How can a small protein satisfy both the polar backbone of a strand and the mix of oily and charged side chains around it? That is the problem at this site on the UV-damaged DNA-binding protein rad7 from an unclassified Coemansia. All structures and binding outcomes here are computed, with no affinity measurements behind them.

Target sequence, possibly a single domain: MAAFFARRNGFTRVDLGRCYMLTDNAVQELVRHSGATLRHLSLNSVDDSLTQNGLLALAGQMFEQCVGGKEPRLAEQTLGCVGLEVLDVSWVRSTTDNVLETVVSQCKRLASISVYGCGSVSAFAPVRPGLKYVGRECDTL

Starting 64-residue minibinder: MSNFEKIAKLSKKSIPPEIIAIDEDTYKIYFFFKDGSTASVDILSEMIDEILSGDLAKLLAKER

Initially, the binder's first strand pairs with the backbone of target Arg13 and Asp15, while its second helix rests against target residues including Ala26 and Leu30. Each trial edits the running best binder, beginning with this one.

What do Ile19Gln and Leu56Trp do?

Prediction: Predicted binding is reduced. Binder Ile19, in the first strand, lies against target Arg13, while Leu56 in the third helix grazes target Ala3. The variant cannot be placed reliably, and neither edit can be singled out.

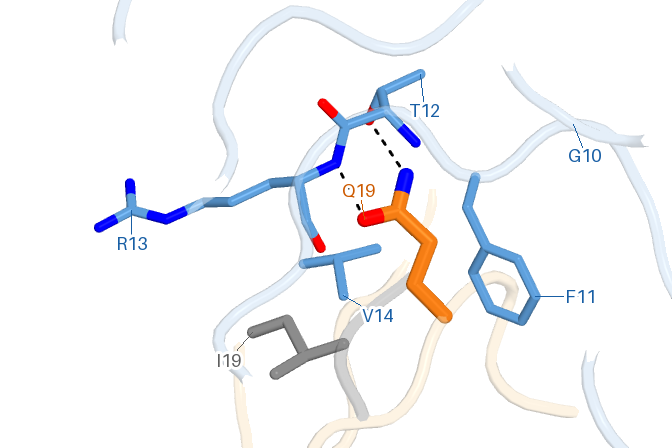
Ile19Gln (old side chain gray, new orange) with target Gly10 through Val14 (blue). In every panel, a dashed line is a polar contact in that particular model; only those that persist from model to model count as bonds in the text.

How do Ile7Asn and Glu18Thr fare?

Prediction: The pair is computed to be unfavorable. Binder Ile7, in the first helix, has no lasting target contact, and Glu18 bonds to target Arg13 backbone to backbone. Threonine could keep that bond, so the contacts leave the variant's uncertain placement unexplained.

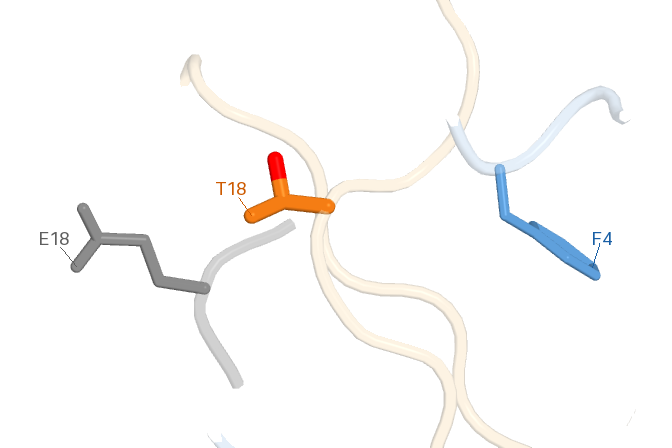
Glu18Thr overlaid on the earlier pose, with target Phe4.

What about Ile19Tyr with Leu59Lys?

Prediction: Predicted affinity falls. An aromatic ring replaces the binder side chain touching target Arg13, and no clear binding mode emerges. Binder Leu59 makes no regular target contact, though a charge there might disturb the third helix.

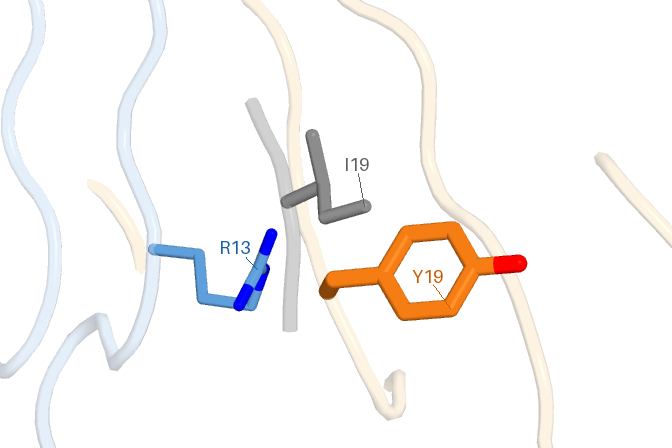
Ile19Tyr overlaid on the earlier pose, with target Arg13.

What follows from Ile22Ala and Ser53Arg?

Prediction: Together they reduce predicted binding. Binder Ile22 meets target Leu16 and the Asp15 backbone, while binder Ser53 touches target Glu29. Arginine could in principle pair with that glutamate, but the new geometry is unresolved, and alanine may sacrifice nonpolar packing.

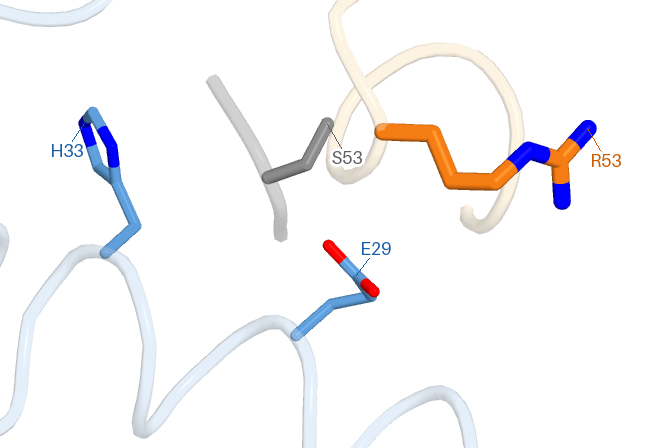
Ser53Arg overlaid on the earlier pose, with target Glu29 and His33.

What does Lys13Ala do alone?

Prediction: It is computed to be unfavorable. Binder Lys13, in the first helix, has no consistent partner on the target, yet the variant lacks a dependable pose. The contacts do not say why.

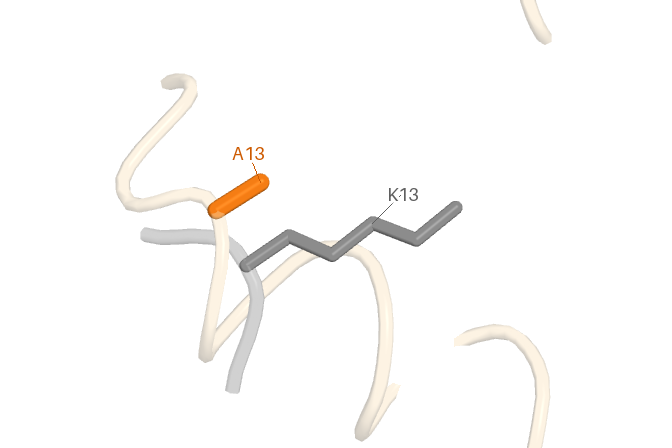
Lys13Ala, with no target residue close enough to draw.

How does Glu24His fare?

Prediction: Predicted affinity falls. Glu24, in a binder loop, leans on target Cys19; with histidine, the docking is uncertain. Losing a negative charge near target Arg18 might matter, although no salt bridge is seen.

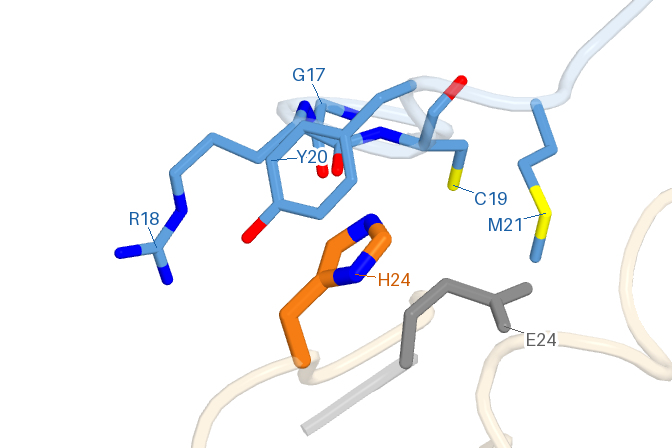
Glu24His with target Gly17 through Met21.

What comes of Glu18Arg and Ile19Leu?

Prediction: Predicted binding is reduced, so the starting design remains the running best. Both original residues contact target Arg13, and the variant finds no convincing position. Repulsion between arginines could contribute, as could losing isoleucine's strand-friendly beta branch.

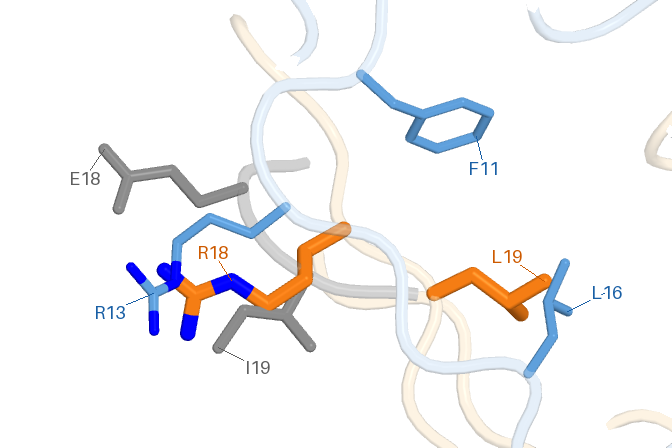
Glu18Arg and Ile19Leu with target Phe11, Arg13 and Leu16.

What about Pro16Thr with Asp49Glu?

Prediction: Predicted binding is improved, and both edits are carried forward. Where binder Pro16 only brushes target Asn9, threonine sits against target Thr12. Neighbouring binder Pro17 gains contact with target Asn9 and Gly10, plus a backbone hydrogen bond to Thr12. In the second helix, Glu49 still touches target Ala26 but lacks aspartate's bond to target Asn25. Removing a proline may let the strands pair further, though neither edit is tested alone.

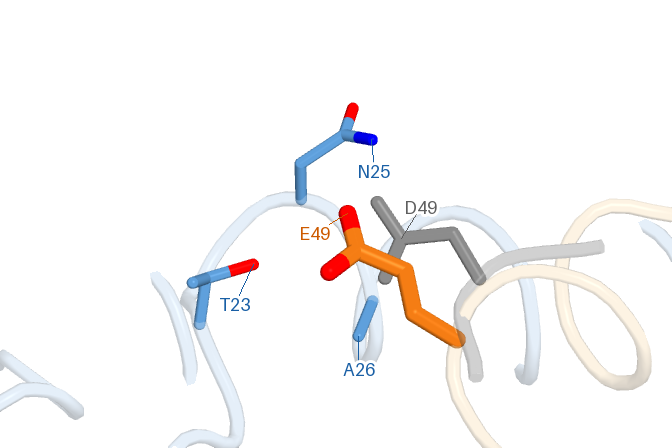
Asp49Glu with target Thr23, Asn25 and Ala26.

What do Glu49His and Leu52Met do?

Prediction: This pair lowers predicted affinity. From the binder's second helix, Glu49 meets target Ala26, and Leu52 nestles against target Phe11 and Leu30. The replacements have no trustworthy placement; either a ring or a more flexible chain may fit less well.

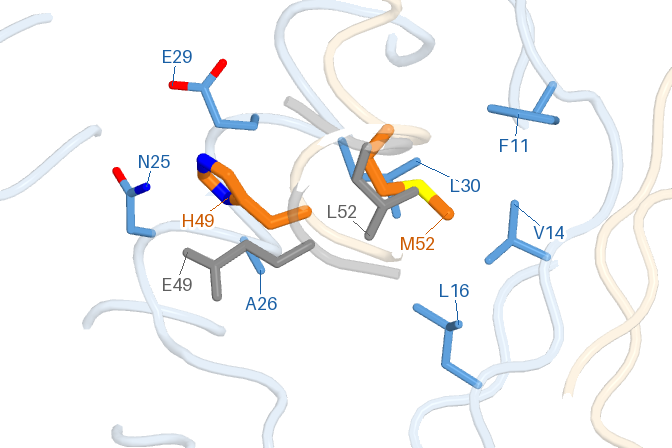
Leu52Met and Glu49His with target residues including Phe11, Ala26 and Leu30.

How does Pro17Lys fare?

Prediction: Predicted affinity rises, and the edit joins the running best. Binder Lys17 gives up proline's packing against target Asn9 but keeps Gly10, Phe11 and the backbone bond to Thr12. It adds a hydrogen bond to target His33. Its long, amine-tipped chain and the backbone NH that proline lacks plausibly both help.

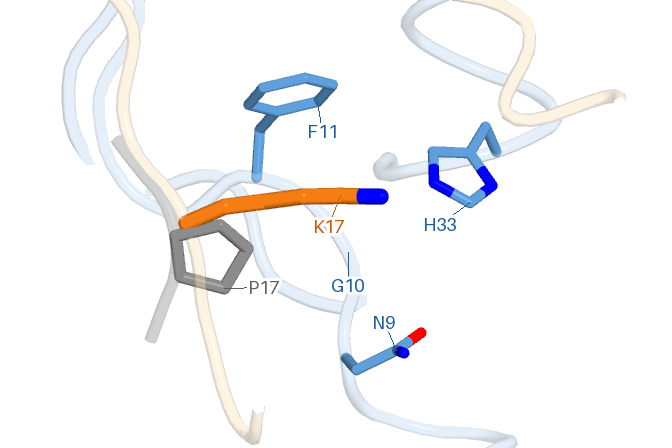
Pro17Lys with target Asn9, Gly10, Phe11 and His33.

What follows from Ile19Asn?

Prediction: Predicted binding is greatly reduced. The strand pairing appears to have shifted since the start: binder Ile19 now lies against target Phe11 and Val14 and bonds to the backbone of Arg13 and Asp15. Polar asparagine probably suits this oily patch poorly, and the complex becomes ill defined.

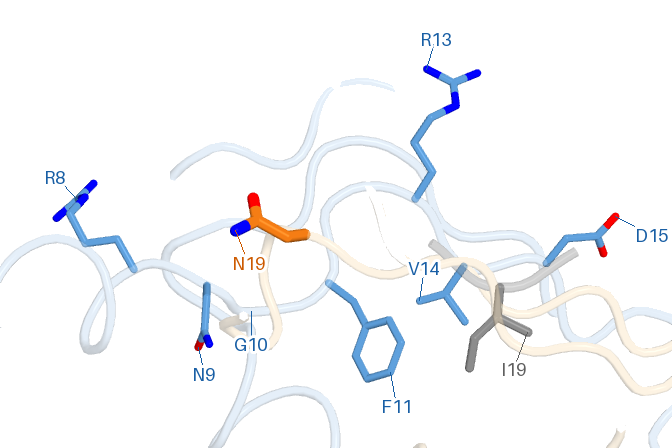
Ile19Asn overlaid on the earlier pose, with target residues including Phe11, Arg13, Val14 and Asp15.

What does Ile15Phe do?

Prediction: The edit is computed to be unfavorable. Ile15, in the binder's first strand, skims target Arg8 and Asn9. Phenylalanine presses more fully on Asn9, but binder Ser11 loses its backbone hydrogen bond to that residue, suggesting a poor trade.

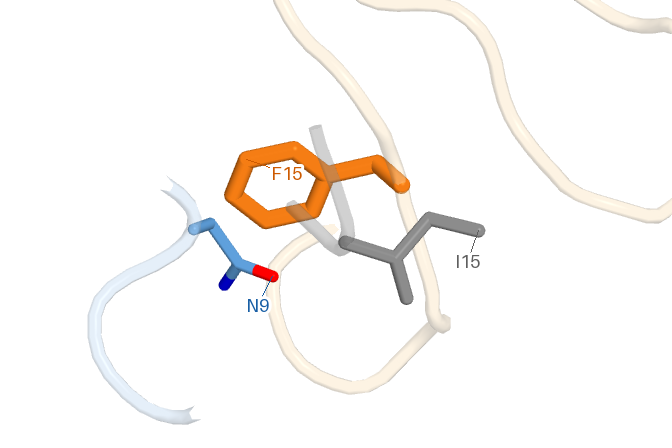
Ile15Phe with target Asn9.

What comes of Leu52Gln?

Prediction: Predicted affinity falls sharply. Binder Leu52 covers target Ala26 and Leu30, whereas the variant has no reliable arrangement. Burying an amide among these nonpolar side chains would probably cost it hydrogen bonds to water without replacing them.

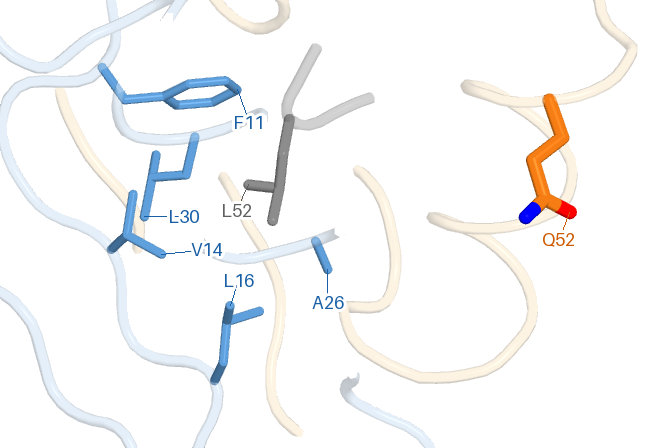
Leu52Gln overlaid on the earlier pose, with target Phe11, Val14, Leu16, Ala26 and Leu30.

How do Ile20Glu and Leu44Ile fare?

Prediction: They are computed to be favorable, and both are kept. Binder position 20 only grazes target Asp15 before and after, and position 44, in the third strand, has no persistent target contact either way. Elsewhere, binder Lys17 gains a backbone hydrogen bond to target Thr12, and binder Ser45 settles against target Met21. The benefit seems indirect and cannot be assigned to either edit.

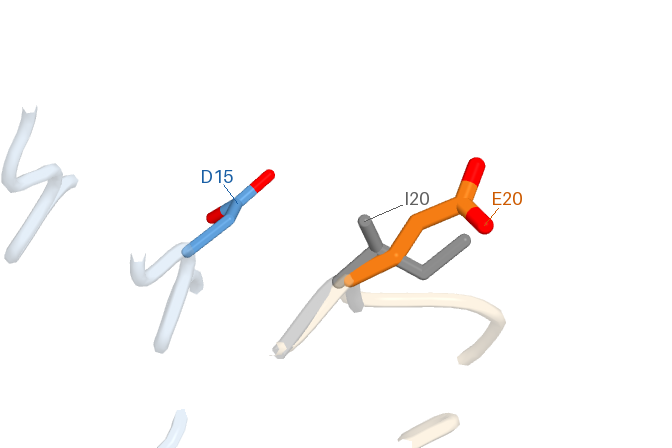
Ile20Glu with target Asp15.

What about Ile19Thr with Glu49Pro?

Prediction: Predicted binding is much reduced. Binder Thr19 keeps the strand pairing and adds a bond to the target Asp15 backbone, but loses target Val14. Pro49 retains target Ala26 but drops the hydrogen bond that Glu49 by now makes to target Asn25. Binder Ile29 leaves target Phe11, and binder Leu52 trades target Ala26 for Phe11. Proline may also distort the helix.

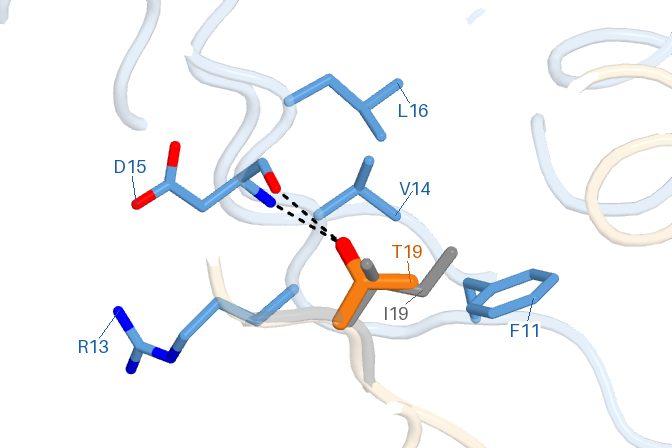
Ile19Thr with target Phe11 and Arg13 through Leu16.

What about Ile19Thr with Glu24His?

Prediction: Predicted affinity falls. Binder Thr19 retains target Phe11 and Val14, but bonds to the Asp15 backbone through its side chain instead of its own backbone. His24 only brushes target Arg18, as glutamate does, and Tyr20. Despite some new contacts, binder Ile29 loses target Phe11 and binder Ser45 loses target Met21. The drop is smaller than in the previous trial, hinting that proline adds a cost there, though threonine is never tested alone.

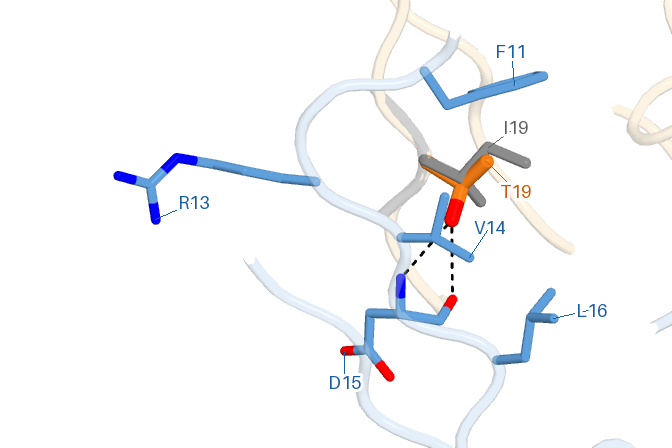
Ile19Thr beside target Phe11 and Arg13 through Leu16.

Which design is best overall?

It carries Pro16Thr, Pro17Lys, Ile20Glu, Leu44Ile and Asp49Glu. Its predicted binding is greatly improved over the start, and its interface is modelled with confidence.

Final sequence: MSNFEKIAKLSKKSITKEIEAIDEDTYKIYFFFKDGSTASVDIISEMIEEILSGDLAKLLAKER

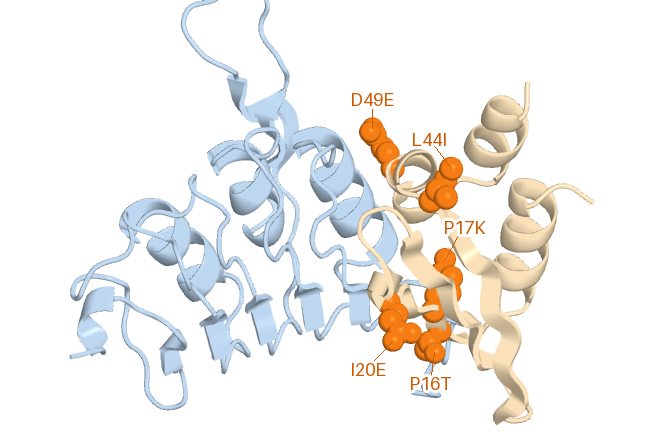
The final complex, with the target pale blue, the binder pale orange and side chains that differ from the start as orange spheres.

What does this target want from a binder?

The predictions favor a strand that pairs with the target backbone at Gly10, Thr12, Arg13 and Asp15, beside a helix covering the nonpolar surface. Binder Ile19, against target Phe11 and Val14, and binder Leu52, against target Leu16, Ala26 and Leu30, appear to be the anchors, and both fare best as these branched hydrocarbons.

Around them, the predictions favor polar groups with partners: binder Lys17 reaches target His33, binder Glu49 bonds to target Asn25, and binder Tyr27 bonds to the backbone of target Gly17 and Cys19. Binder Thr16 and Ile29 add packing against target Thr12 and Phe11, respectively.

They most clearly disfavor amides at binder positions 19 and 52. Proline in the pairing strand or at binder position 49 also looks worth avoiding, as do histidine at 24 and an aromatic ring at 15.